Editing a nanobody against a Thiolapillus GGDEF domain-containing protein

Target, a GGDEF domain-containing protein from Thiolapillus sp.: LWRKARRESSHFRHLSQTDPLTGLYNHAYCYSLAEEEFHRCMRRKQPFVVVVADIDWFKRVNDTYGHAAGDKVLQAIAGVLQKHLGKVGIAGRTGGEEFTCFLPETDLETAIAIVRNCRNDIQPVIDFGKKIGVTLSYGLAVSHGEYKALDILVREADEALYEAKNQGRNQIITHNDVNIRKKA

Starting nanobody, numbered sequentially along the chain: QVQLVESGGGLVQAGGSLRLSCAASGFTLYNYYAGWYRQAPGKEREFVAAIYGSEGITYYADSVKGRFTISRDNAKNTVYLQMNSLKPEDTAVYYCAVKRKDPGRPVEFRRYWGQGTQVTVSS

In silico complex, binder last:
């Protein structure tokens, strides 16, 4: 009875913590973990990076190949993000086609190098013999303690992501890099 | 107690090579992030290269790509930075860093630093 109750509690915790399609953290749990690590980083004056990524033209994938193919694309993307980001940070699916990753104690240059490898590691998804090529757009922001709330840093990463989409998609834009260059 | 000891620094002429080593004790490097950073006089510490995961995935700063190679020897619990085609602007104190996830916590990625080793590249 005790072992059965423990397994059932662990199973429900997993479902409340992870996205069932991709196995990444779900939106709520991802942000809960990120809030804790963000405050630790700010107290210790350590860098903290937010990466927001969105699948380019994902509606077109669903419309052309069907939702089952779209689900395979989501799973493949999540696998690449987990491989590169999930061991050095917190990776979650935070929207239908949106992923958010939080990198505690990580400087911007390191985060950019990791995200470039994610971008290069994304391969076409094979569905019924067809190759489905996909790309993501990425927005990054970093803080060393100059922000008091995580939602501000996430907003900056979202603004960078929006700019990546407006500039033609399939690219990596950082909020802080643009600001640093303009101030030089 | 996590401890990192860098070695292999020194004085070298431009175009030369050096190999840095970072020996870890107090934990096993296997499956964890390990990286090299550098700090030149009057500048902020900057990322150079990293290796992580059981697959040994590597990452490089643009300024060193093609010239530097990071590698890991799990049997010796050591991370290496092979530096070729050295330039005077590579002159810096080089630091080894690792990130560790504490057992029993879902996330906690504290970075640990070594003492640094001086690399000086003369023209």
């Amino acid at each position: 009875l005790w072992r059965k109750a423990r397994r059932e509690s662990s199973h429900f915790r997993h479902l409340s913590q992870t996205d069932p399609l991709t196995g990444l953290y779900n939106h709520a749990y991802c942000y809960s973990l990120a809030e804790e690590e963000f405050h630790r980083c700010m107290r210790r004056k350590q860098p903290f990076v937010v990466v927001v990524a969105d699948i380019d033209w994902f509606k077109r994938v669903n419309d052309t190949y069907g939702h089952a193919a779209g689900d395979k694309v989501l799973q493949a993307i999540a696998g690449v993000l987990q491989k590169h980001l999930g061991k050095v940070g917190i990776a979650g699916r935070t929207g239908g086609e949106e992923f958010t990753c939080f990198l505690p104690e990580t400087d911007l240059e390191t985060a950019i190098a990791i995200v470039r490898n994610c971008r290069n590691d994304i391969q076409p998804v094979i569905d019924f013999g067809k190759k489905i090529g996909v790309t993501l757009s990425y927005g990054l922001a970093v803080s060393h303690g100059e922000y008091k709330a995580l939602d501000i840093l996430v907003r900056e990463a979202d603004e960078a992501l929006y700019e990546a989409k407006n500039q033609g998609r399939n690219q990596i834009i950082t909020h802080n890099d643009v600001n640093i260059r303009k101030k030089a | 107690q996590v401890q990192l000891v860098e070695s292999g620094g020194g004085l070298v002429q431009a175009g030369g090579s050096l190999r840095l080593s970072c020996a870890a004790s107090g934990f096993t490097l296997y499956n964890y992030y390990a990286g090299w950073y550098r700090q030149a006089p009057g500048k902020e510490r900057e990322f150079v290269a990293a290796i992580y995961g059981s697959e040994g995935i590597t990452y490089y700063a643009d300024s060193v790509k093609g010239r530097f190679t990071i590698s890991r020897d799990n049997a010796k619990n050591t991370v290496y930075l092979q530096m070729n085609s050295l330039k005077p602007e590579d002159t810096a104190v080089y630091y080894c860093a690792v990130k560790r996830k504490d057992p029993g916590r879902p996330v906690e990625f504290r970075r640990y630093w070594g003492q640094g080793t001086q690399v000086t590249v003369s023209s």

All structures and changes in binding described here were predicted by computation, and none was measured.

The first mutant changed F to P at position 109, in the nanobody's CDR3, and was predicted to be deleterious. The phenylalanine had rested against the target's V88, G89 and P104, whereas the mutant could not be placed reliably. Proline shortens the side chain and constrains the backbone, and either may have unsettled the loop. The starting design remained the template for further edits.

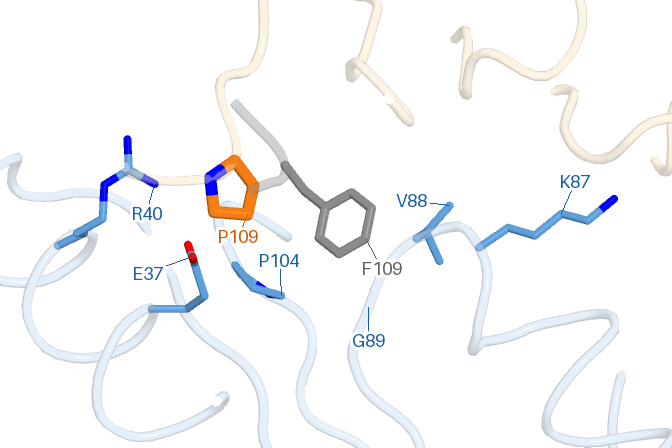
F to P at position 109, overlaid on the earlier pose near target V88, G89 and P104, with the old side chain gray, the new one orange and target residues blue. Each close-up shows one of several predicted models, with close polar atoms joined by dashes; only those that persist from model to model count as bonds in the text.

Combining K to Q at position 99 with F to I at position 109 lowered predicted affinity. The binder's K99, also in CDR3, had hydrogen-bonded to target T106 and the backbone of V88 and P104. No dependable pose emerged, and neither edit could be blamed individually.

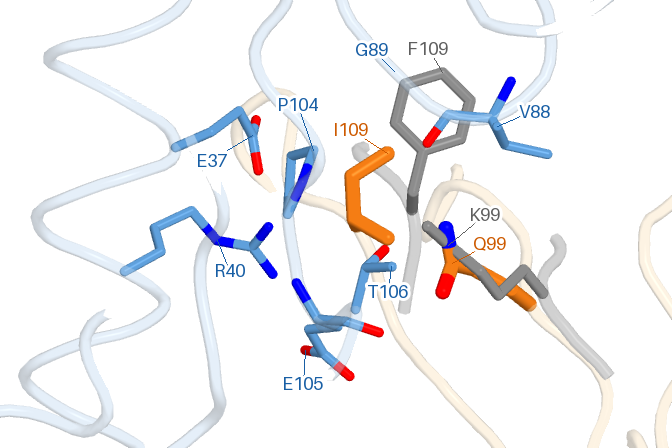
K to Q at position 99 and F to I at position 109, overlaid on the earlier pose near target V88, P104 and T106.

With Y to N at position 33, in CDR1, the modelled interaction got weaker. The tyrosine had lain against target V88 and T110, and the mutant's placement was uncertain. A small polar amide probably made a poor partner for the nonpolar valine.

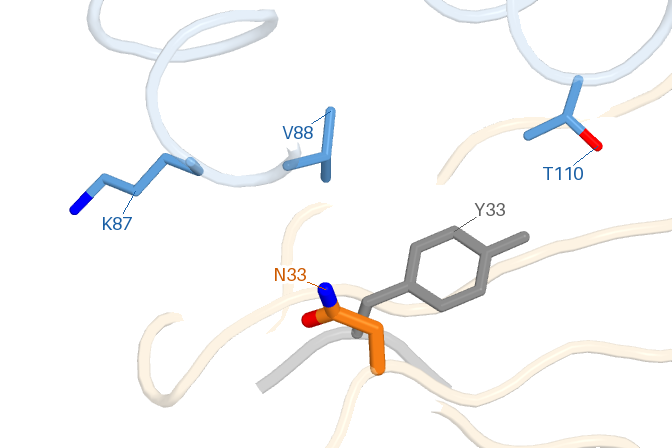
Y to N at position 33, beside target K87, V88 and T110.

Y to D at position 59, in CDR2, was expected to give a weaker binder. The tyrosine had hydrogen-bonded to target H84 while covering A113, I114 and N117. Aspartate left no convincing pose, plausibly because it put a short, charged group against a partly nonpolar helical surface.

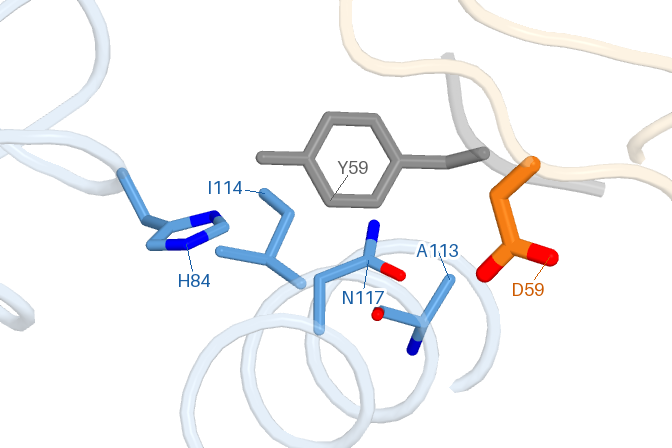
Y to D at position 59, beside target H84, A113, I114 and N117.

Predicted affinity also fell with P to L at position 106 and F to V at position 109. The binder's P106, in CDR3, had leaned on target L33. Two nonpolar contacts changed at once, and without a trustworthy pose their effects could not be separated. The template stayed unchanged.

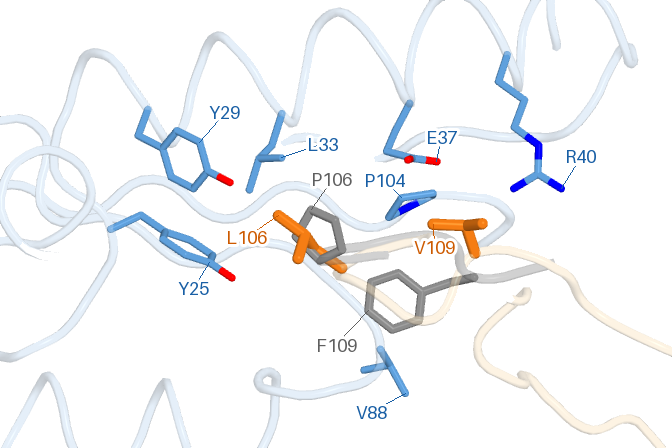
P to L at position 106 and F to V at position 109, near target L33, V88 and P104.

N to D at position 31, in CDR1, was predicted to be beneficial. Asparagine had only grazed target K87, but the similarly sized aspartate settled against it and formed a salt bridge, a likely source of the gain. The binder's Y52 also shifted from target V88 to hydrogen-bond with H84 and N117. This mutant became the template.

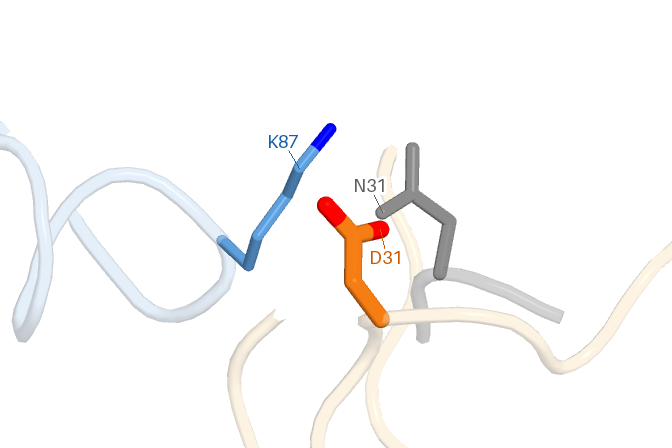
N to D at position 31, beside target K87.

Y to L at position 52, together with E to R at position 108, made the modelled interaction much stronger. In CDR2, leucine gave up the tyrosine's hydrogen bonds and nestled against target K87 and V88. In CDR3, glutamate had paired with target R40, while arginine paired with E36 and E37 despite lying near R40's like charge. Nonpolar fit and the new charge pairing may both have helped, although the binder's D31 lost its salt bridge. Both edits were carried forward.

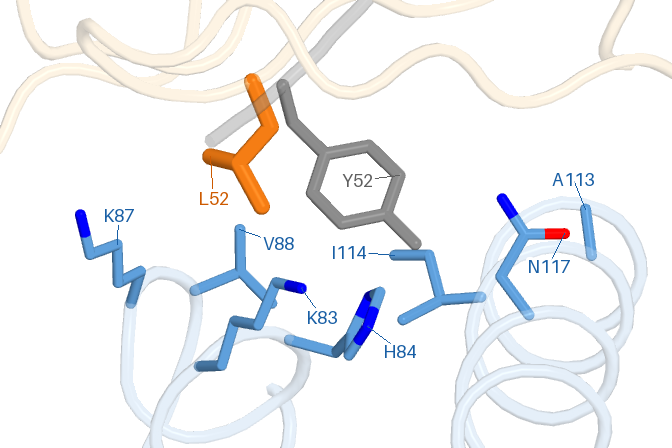
Y to L at position 52, among target H84, K87, V88 and N117.

The next mutant combined L to V at position 29, F to V at position 109 and R to N at position 110, and was expected to be a weaker binder. Position 29, in CDR1, made no lasting contact either way. Valine at 109 kept target V88 but lost the phenylalanine's contacts with R40, K87 and G89. Asparagine at 110 replaced a positive charge near target R40 and R44 with a hydrogen bond to R40. The binder's L52 and K99 also slipped off V88, so thinner packing may have outweighed the relief of repulsion. The template was retained.

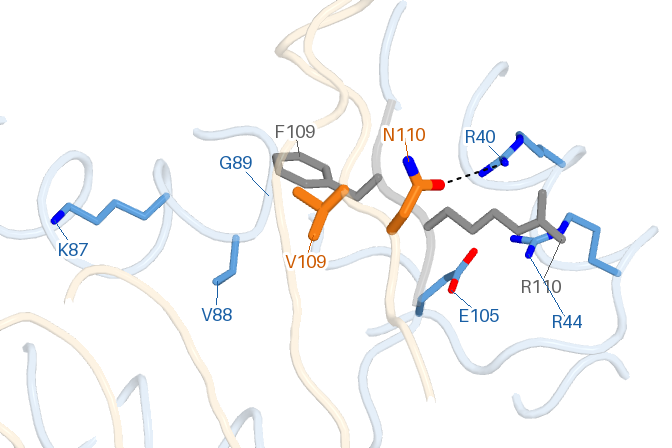
F to V at position 109 and R to N at position 110, near target R40, R44 and V88.

Predicted affinity rose when Y to L at position 33 accompanied F to V at position 109 and R to N at position 110. The binder's L33 kept the contact with target V88 but not T110, its V109 only brushed the surface, and its N110 again bonded to R40. Elsewhere, binder K101 reached target K87 and binder R105 paired with E37. Comparison with the previous mutant suggested that leucine at 33 helped, but position 29 differed too, and the leucine's own contacts did not explain the gain. All three edits entered the template.

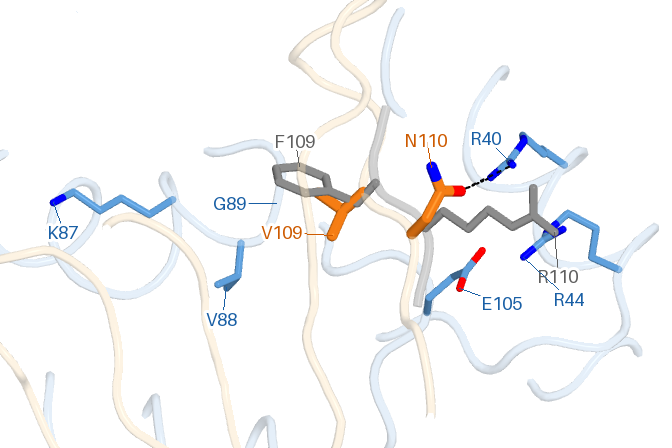
F to V at position 109 and R to N at position 110, beside target R40, V88 and E105.

D to N at position 31 with R to N at position 108 was predicted to be strongly deleterious. The binder's D31 had regained its salt bridge to target K87 in the template, and asparagine lost it. The binder's N108 bonded to the K87 backbone instead of pairing with E36 and E37. Removing complementary charges at separate sites probably explained the drop, and neither edit was kept.

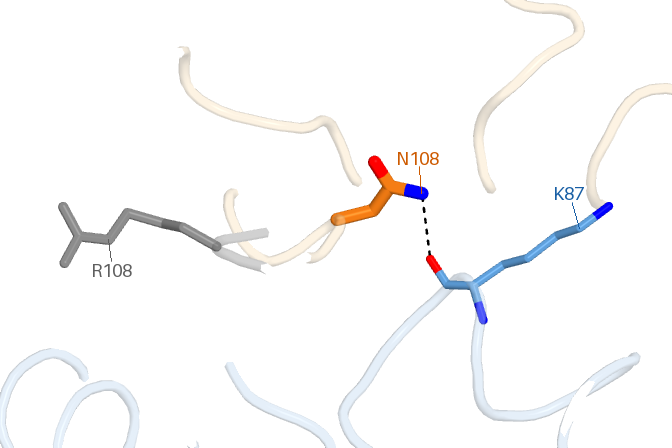
R to N at position 108 beside target K87, with the old binder overlaid on the new pose.

K to L at position 99 and R to P at position 105 gave what was expected to be a stronger binder. Leucine exchanged the lysine's hydrogen bonds for packing against target E105, while staying on V88. Proline surrendered salt bridges to target E36 and E37 and merely skimmed Y29. However, the binder's K101 and V109 gained hydrogen bonds to the target's G89 backbone and E37, respectively, suggesting that CDR3 had settled into a better fit. The pair joined the template.

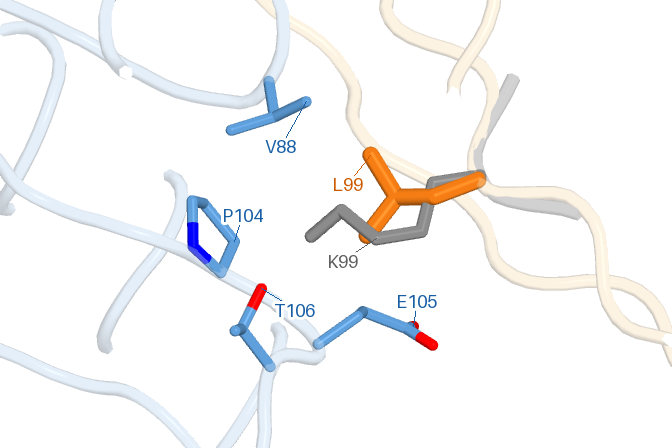
K to L at position 99, beside target V88, P104, E105 and T106.

G to I at position 53, P to V at position 103 and P to G at position 106 were together predicted to be neutral. Position 53, in CDR2, stayed clear of the target, and the CDR3 replacements only grazed its Y25, Y29 and L33. A new salt bridge from binder E55 to target K87 brought no net gain, so the template stood.

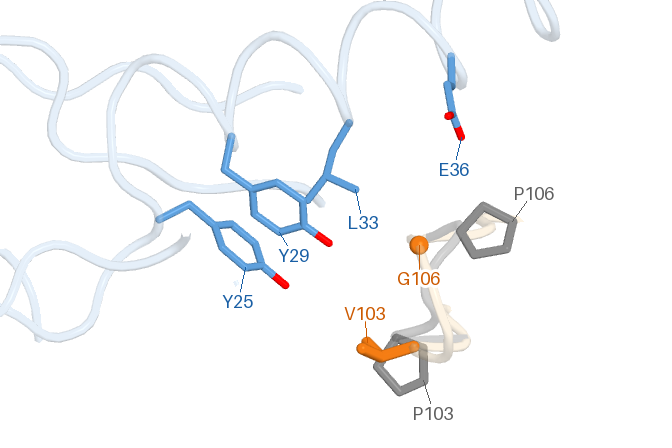
P to V at position 103 and P to G at position 106, near target Y25, Y29, L33 and E36.

Predicted affinity hardly moved with L to V at position 29 and Y to D at position 30. Neither CDR1 position engaged the target steadily before or after, which probably left the added charge without a partner. The edits were dropped.

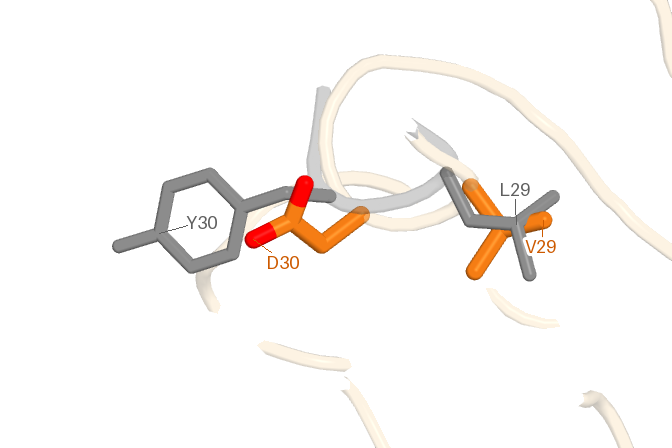
L to V at position 29 and Y to D at position 30, with no target residue close enough to draw.

L to V at position 29, P to V at position 103 and P to G at position 106 left the modelled interaction about the same. Only position 106 made contact, trading a faint touch on target E36 for faint ones on Y29 and L33. The template was kept.

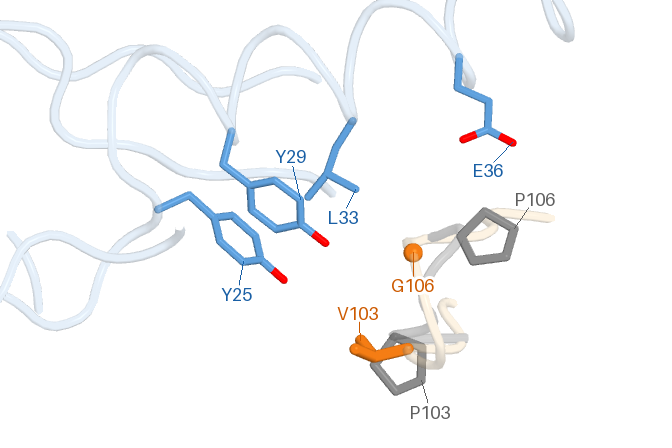
P to V at position 103 and P to G at position 106, shown with target Y25, Y29, L33 and E36.

S to R at position 54, in CDR2, with P to V at position 103 was predicted to be neutral. Even the long arginine found no stable partner, and position 103 stayed off the target, so neither edit was adopted.

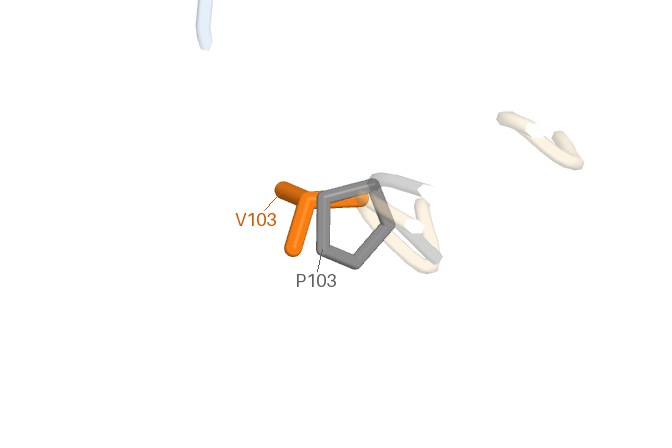
P to V at position 103, with no target residue close enough to draw.

The best design was therefore the template formed by the edits at positions 99 and 105. It carried D31, L33, L52, L99, P105, R108, V109 and N110, had a confidently modelled interface, and was expected to be a much stronger binder than the start.

Final nanobody: QVQLVESGGGLVQAGGSLRLSCAASGFTLYDYLAGWYRQAPGKEREFVAAILGSEGITYYADSVKGRFTISRDNAKNTVYLQMNSLKPEDTAVYYCAVLRKDPGPPVRVNRYWGQGTQVTVSS

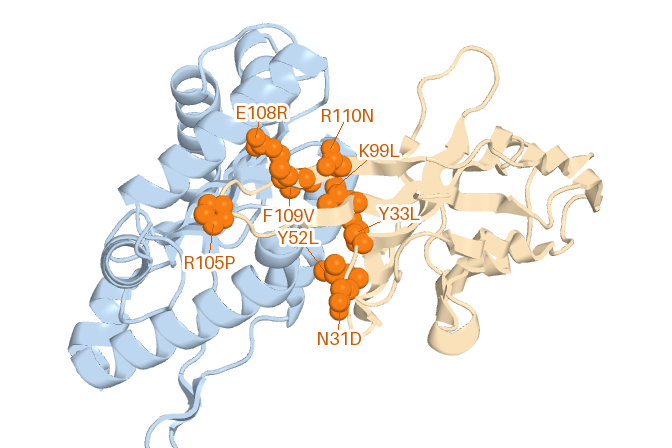
The final complex, with the target pale blue, the binder pale orange and side chains that differ from the start as orange spheres.

The predictions favored nonpolar side chains around target V88, supplied by leucines at binder positions 33, 52 and 99. They favored keeping binder Y59 against target H84, A113, I114 and N117. Unedited residues supported this core: binder Y37 bonded to target D107 and T110, F47 rested on E109, T110 and A113, and D62 paired with R116.

Charge was best matched locally, with arginine at binder position 108 facing target E37 and neutral asparagine at 110 beside R40, though both were tested only alongside other edits. Aspartate at 31, near target K87, helped on its own, even if its salt bridge came and went. The changes to avoid were a small polar residue at 33, aspartate at 59, proline at 109, and losing the charges at 31 and 108 together. Valine at 109 depended on its accompanying edits, while changes at the fringe of the interface offered little predicted gain.